# Fitting nanobody loops to a *Listeria* phosphatase

A tryptophan on a beta strand, with arginines nearby, was the landmark of this site on the nucleoside triphosphate/diphosphate phosphatase of *Listeria monocytogenes* serotype 4b.

Target sequence: MYLPKEKEIIQIKSYKHNGKLHRTWKKTVVLKSTENIIIGGNDHTLVVEADGRKWVTREPSICYFHSDYWFNVISMIREDGIYHYCNLGTPFAVDEQALKYIDYDLDIKVFPDGRFHLLDEGEYEQHRRQMKYPDSIDRILRHNVDVLSHWILDKKGPFSPDYIDIWYEKYKEYR

Starting nanobody (VHH): EVQLVESGGGLVQPGGSLRLSCAASGFTISDYYMSWVRQAPGKGLEWIGRINEGGSTNYNPSLQSLVTISRDNSKNTLYLQMNSLRAEDTATYYCARETPYGGGGFDYWGQGTTVTVSS

Co-folded model of the target and the binder:
């Protein structure tokens, strides 16, 4: 298994179930790297969409990947607070090209006041039908929606107090 | 399934006012930053402003005295109020949903509605 080093700049690539490249973040600084957890930071990074359209992020973000969970967390530091976008998808894999995962359409958005919403259920059902997701994947995703919801409510992992402040300071040191 | 449909454009005299609408379907607009962007003939895109999930707005400083962005969550509709219109405000006006991953990118756009300011 390839394990990126702290301070290394990596790409993050998400794919859809059918193997198509969905989105690429061009530059992310590795802040923590273990077999189970990768934490990265980026700001003003180039993003490439599936159709080739490009744009640049405008807020700093801290991303969290865990080898045992079917979600990842992108935390954005905005003028009105911290937002978390939590993608439901496979655990990450890393190779010489990028950190990679399969995006399964569902997302949870967490607001600065702690409210959270499950997003894109319609898109999920459309893609599940079109790409014929196995029932076992649907069960794992639904289970992980529940797990993620409990992490948010219990302020676990990336949702814990001071987590973003700690890792954003490290990002500023390493960038 | 995601759609954004702008309406309310047309011909307006200098000094006039116009309210544009953007009807959204396939998603809830209060879950996203939503923006208005315009493109004058032969020019690049110009960002007008945005409304965040909680209803707070942020504007292009050069336009902020002329425009107001609002929304009606019960109708899933975004609005752009424009006042004291000038010939240079002639453009196609788009609403756009910002990507969830750090603003600056737009993942869905409307078809646009054209405003012509002319006597």
């Amino acid at each position: 298994m390839y394990l990126p080093k702290e301070k290394e700049i990596i790409q993050i690539k998400s794919y859809k179930h059918n193997g198509k490249l969905h989105r690429t973040w061009k530059k992310t600084v590795v802040l923590k790297s273990t077999e189970n957890i990768i934490i990265g930071g980026n700001d003003h990074t180039l993003v490439v969409e599936a159709d080739g359209r490009k744009w640049v992020t405008r807020e700093p973000s801290i991303c969290y990947f865990h080898s045992d969970y079917w979600f990842n967390v992108i935390s954005m530091i905005r003028e009105d607070g911290i937002y978390h976008y939590c993608n439901l998808g496979t655990p990450f894999a890393v190779d010489e090209q990028a950190l990679k995962y399969i995006d399964y359409d569902l997302d949870i958005k967490v607001f600065p006041d702690g409210r959270f919403h499950l997003l894109d259920e319609g898109e999920y059902e459309q893609h599940r039908r079109q790409m014929k997701y196995p029932d076992s994947i649907d069960r794992i995703l639904r289970h992980n929606v529940d797990v993620l919801s409990h992490w948010i409510l219990d302020k676990k992992g990336p949702f814990s107090p001071d987590y973003i402040d700690i890792w954003y300071e490290k990002y500023k040191e390493y960038r | 399934e995601v759609q954004l449909v702008e309406s309310g454009g047309g011909l307006v005299q200098p000094g006039g006012s116009l309210r544009l609408s953007c009807a959204a379907s396939g998603f809830t607009i209060s879950d996203y930053y939503m923006s208005w962007v315009r493109q004058a003939p032969g020019k690049g895109l110009e960002w007008i402003g945005r409304i965040n999930e909680g209803g707070s707005t942020n504007y292009n400083p050069s336009l902020q005295s002329l425009v107001t962005i609002s929304r009606d969550n019960s109708k899933n509709t975004l609005y752009l109020q424009m006042n004291s219109l000038r010939a240079e405000d002639t453009a196609t006006y788009y609403c756009a949903r910002e990507t969830p991953y750090g603003g600056g990118g737009f993942d869905y756009w409307g078809q646009g509605t054209t405003v012509t300011v002319s006597s």

Every structure and change in binding here was predicted, not measured. Numbering is sequential along each chain and follows no antibody scheme. Each step was applied to the best design so far, called the working design.

## CDR3 and the aromatic patch

Step 1 was Y101F in CDR3. The tyrosine had rested against target R23, W25, I74 and N87, hydrogen bonding to the last. After Y101F, the binder was predicted to bind tighter, and this became the working design. F101 gave up target N87 but added W55 and Y85, so packing among aromatic side chains was probably worth more here than the hydroxyl's bond.

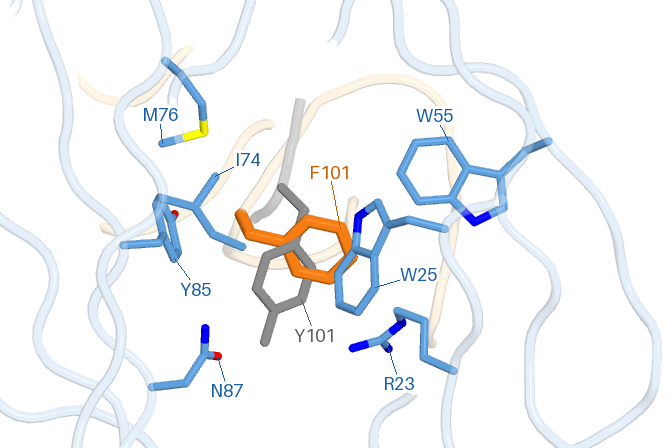
Y101F, with the old side chain in gray, the new in orange, and target residues including R23, W25, W55, Y85 and N87 in blue. The close-ups each come from a single predicted structure, whose polar contacts are dashed; the description keeps to bonds found in a majority of the models.

Step 2 was R50W+F101I+G102T. R50 in CDR2 had leaned on the like-charged target R58, F101 had occupied the aromatic patch, and G102 had grazed target W55, E59, M76 and R78. The computed call was that binding went down, so none was kept. W50 only brushed target R58, I101 traded R23 for M76, and T102 hydrogen bonded to R58 and E59. Elsewhere, hydrogen bonds to target D80 and D120 disappeared. Losing the ring at 101 may have hurt, but that change was not isolated.

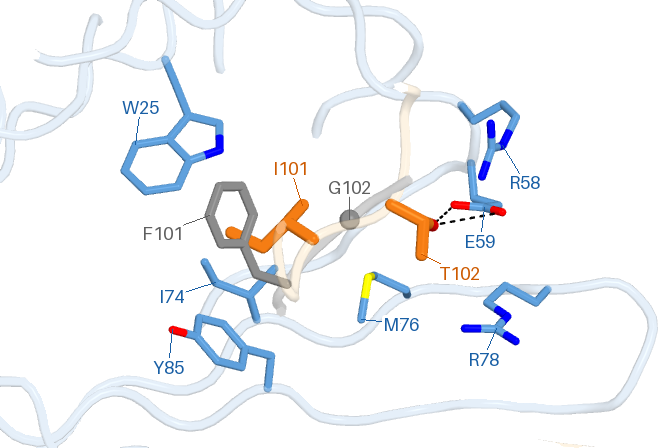
F101I and G102T beside target W25, R58, E59, I74, M76 and Y85.

Step 3 was T99Y, replacing a CDR3 threonine that lay against target W55. The model's best guess was that it probably weakened binding, and T99 stayed. Y99 hydrogen bonded to target R23 and touched W25 and Y85, but the binder shifted and its D31 lost contact with target H117. Accommodating the ring this way may have cost more than it returned.

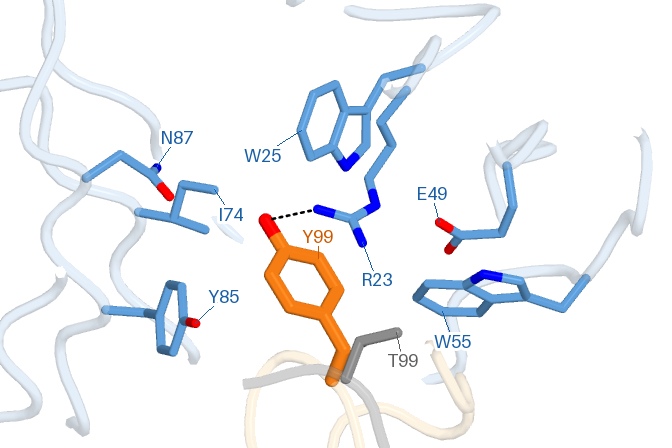
T99Y among target R23, W25, E49, W55 and Y85.

## CDR2 and the flanks of CDR3

Step 4 was R50D+G54M+E98Q. Binder R50 had sat against target R58, E98 in CDR3 had formed a salt bridge with that same arginine, and G54 in CDR2 had just reached target Y83. Applied to the working design, the set slightly favored predicted binding and was carried forward. M54 settled against target Y83, P112 and D113, while D50 and Q98 had no lasting partner. The added packing or relief of charge repulsion could have outweighed the lost salt bridge.

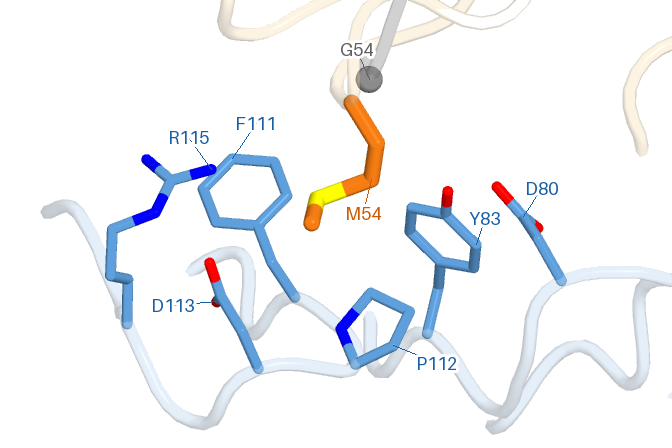
G54M beside target Y83, F111, P112 and D113.

Step 5 was G105D, at a CDR3 glycine that had skimmed target W55. After this substitution, the binder was expected to bind more loosely, so the glycine remained. D105 touched target W55 and formed a salt bridge with R53, but the backbone of binder F106 lost its hydrogen bond to R53. The aspartate may have diverted the arginine or restricted a loop that needed glycine's flexibility.

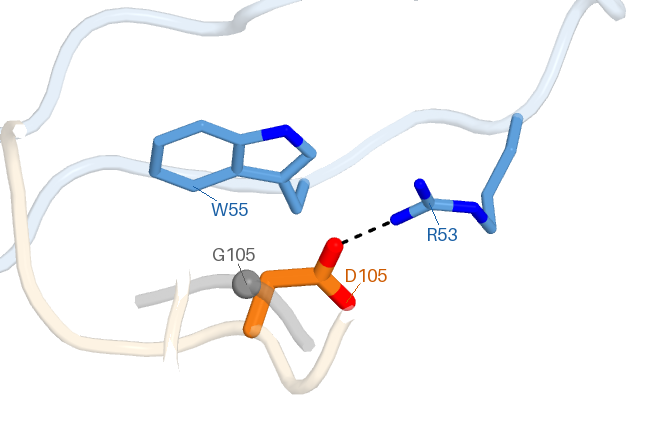
G105D next to target R53 and W55.

Step 6 was M54A+Q98E+T99P. M54 had covered target Y83, P112 and D113, Q98 had lacked a regular partner, and T99 had touched target W55. The call was a steep fall in predicted binding, and the set was dropped. The binder could not be placed reliably, leaving no contacts to interpret. Trimming the methionine and constraining CDR3 with proline were both plausible causes.

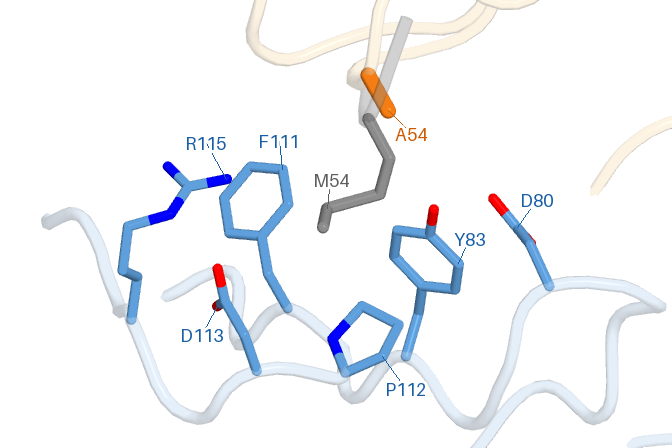
M54A near target Y83, F111, P112 and D113.

Step 7 was E53K in CDR2. The glutamate had formed salt bridges with target R78 and K109 and nestled against Y83 and F111. The prediction was that E53K greatly weakened binding, so E53 stayed. No dependable binding arrangement emerged. The likely reason was that lysine put a positive charge where the target already presented positive ones.

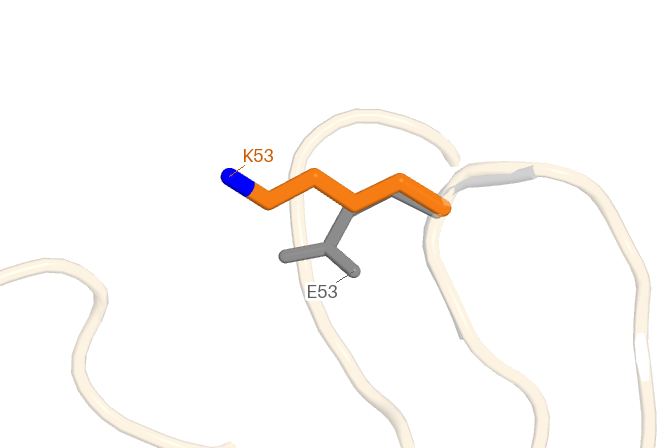
E53K, with the old binder laid onto the new pose.

Step 8 was T99Y again, now alongside D50, M54 and Q98, with the threonine still resting on target W55. On this working design it favored modelled binding and was adopted. Y99 lay against target E49 and W55, without the shift toward R23 and W25 seen in step 3. The substitutions from step 4 apparently let the same ring take a different seat.

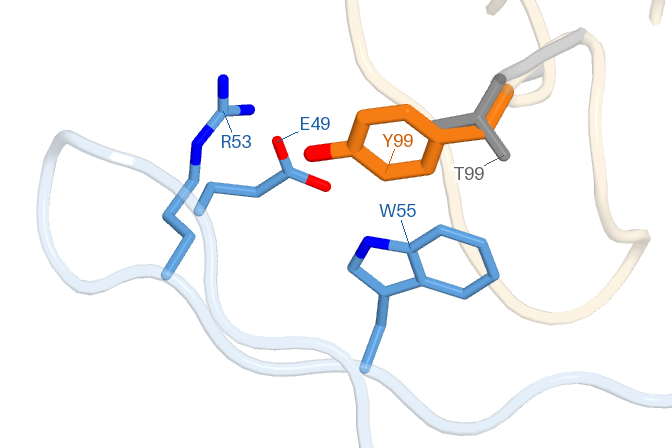
T99Y with target E49, R53 and W55.

Step 9 was N58D+F101Y+D107A. Binder N58 in CDR2 had made no stable contact, F101 had filled the aromatic patch, and D107 in CDR3 had grazed target R53. Afterward, the binder was predicted to bind about as before, and the working design stood. D58 still had no partner, Y101 hydrogen bonded to target R23 and E49, and the A107 backbone bonded to target R53. Binder D50 also paired with target R58, while binder D31 slipped off target L119. The new polar contacts may only have repaid the cost of shedding water.

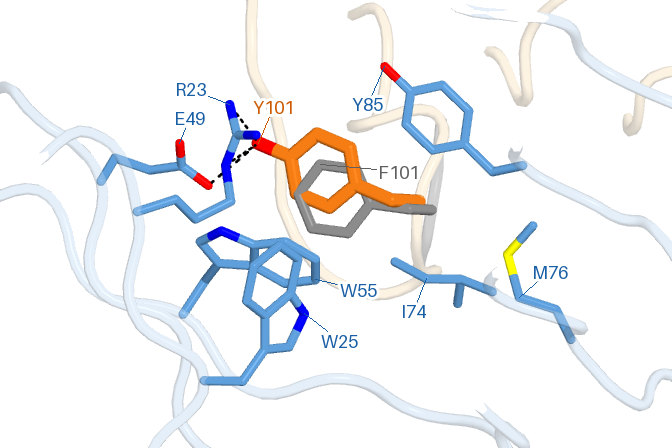
F101Y among target R23, W25, E49, W55 and Y85.

## Along the target loop around R58

Step 10 was N52Y+M54L+G103Y. N52 in CDR2 had hydrogen bonded to target D80, M54 had lain on the patch around target P112, and the backbone of G103 in CDR3 had bonded to target R58 and E59. The computed verdict was that binding dropped sharply, and all were discarded. Without a trustworthy pose, contacts could not explain it, though bulky rings replacing small, closely engaged residues may not have fitted.

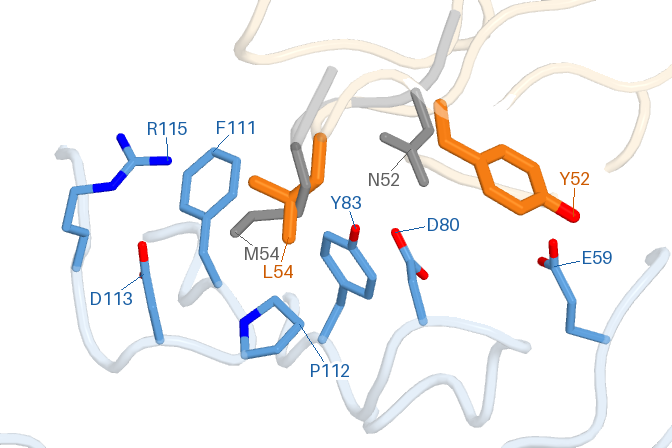
M54L and N52Y near target E59, D80, Y83, F111 and P112.

Step 11 was G104S, at a CDR3 glycine in light contact with target W55 through R58. The model suggested that it weakened binding, so it was not kept. S104 hydrogen bonded to the backbone of target V56, but binder D31 lost its packing against target F111 and H117. A local gain may have disturbed the seating of CDR1.

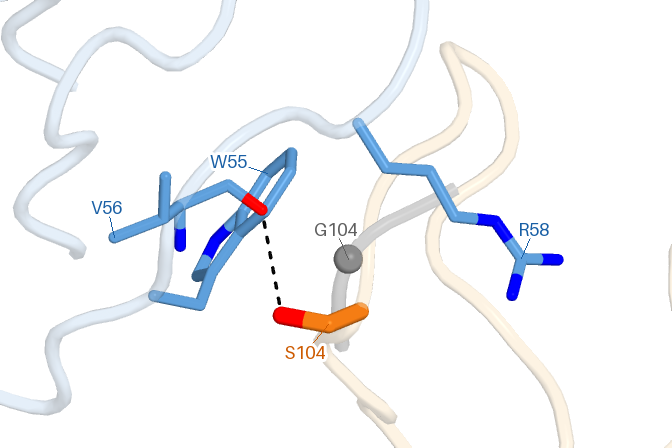
G104S beside target W55, V56 and R58.

Step 12 was Y33E in CDR1, where the tyrosine had leaned on target R78. Introduced into the working design, it favored predicted binding and was retained. E33 formed salt bridges with target R58 and R78. A carboxylate presumably complemented these arginines better than a neutral ring had.

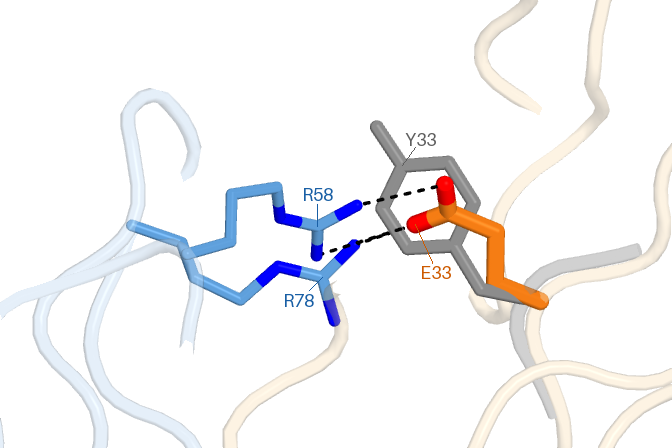
Y33E with target R58 and R78.

## CDR3 beside target W55 and R58

Step 13 was Y99N. By then the tyrosine touched target E49 and W55 and also hydrogen bonded to R53. After Y99N, expected binding was about unchanged, and Y99 stayed. N99 kept only the contact with target W55. The contacts did not explain why asparagine matched tyrosine when threonine had not, but the ring was evidently dispensable in this background.

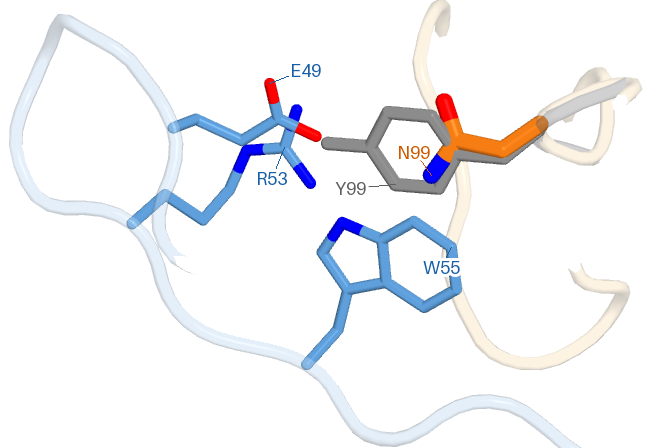
Y99N beside target E49, R53 and W55.

Step 14 was G102R, at a glycine whose backbone had hydrogen bonded to that of target R58. The call for predicted binding was flat, and the glycine was retained. R102 preserved that bond, added one to target E59 and formed a salt bridge with E79, but came close to the positive R78. Binder E33 lost its salt bridge to target R58, and binder E53 its bridge to target R78. Gains and losses seemingly cancelled.

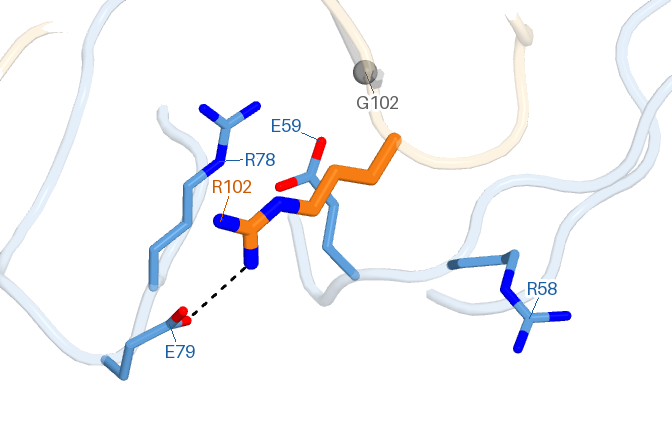
G102R with target R58, E59, R78 and E79, the old binder laid onto the new pose.

## The whole interface

The best design was the one from step 12, carrying Y33E+R50D+G54M+E98Q+T99Y+Y101F. It was predicted to bind far better than the start, with a confidently modelled interface.

Final sequence: EVQLVESGGGLVQPGGSLRLSCAASGFTISDYEMSWVRQAPGKGLEWIGDINEMGSTNYNPSLQSLVTISRDNSKNTLYLQMNSLRAEDTATYYCARQYPFGGGGFDYWGQGTTVTVSS

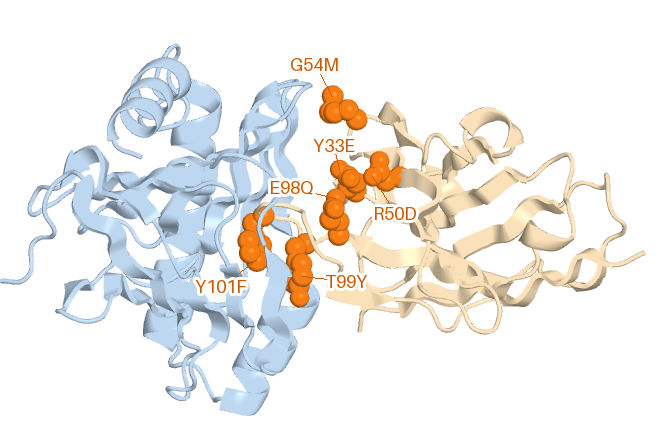
The final complex, with the target in pale blue, the binder in pale orange and side chains that differ from the start as orange spheres.

The predictions favored acidic side chains at binder positions 33 and 53, facing target R58, R78 and K109, and phenylalanine at 101 against target W25, W55 and Y85. Methionine at 54 appeared to suit the surface around target Y83 and P112, though it was never tested alone. Position 99 depended on context, with tyrosine or asparagine serving beside target W55. Binder D31, N52, P100 and the F106 backbone supplied supporting contacts in both the first and final designs.

The predictions argued against a positive charge at 53, aspartate at 105 and serine at 104. Less certainly, because they came in combinations, they also disfavored proline at 99 and bulky rings at 52 and 103. Overall, they favored keeping CDR3's glycine-rich stretch small and avoiding new polar contacts that displaced existing ones.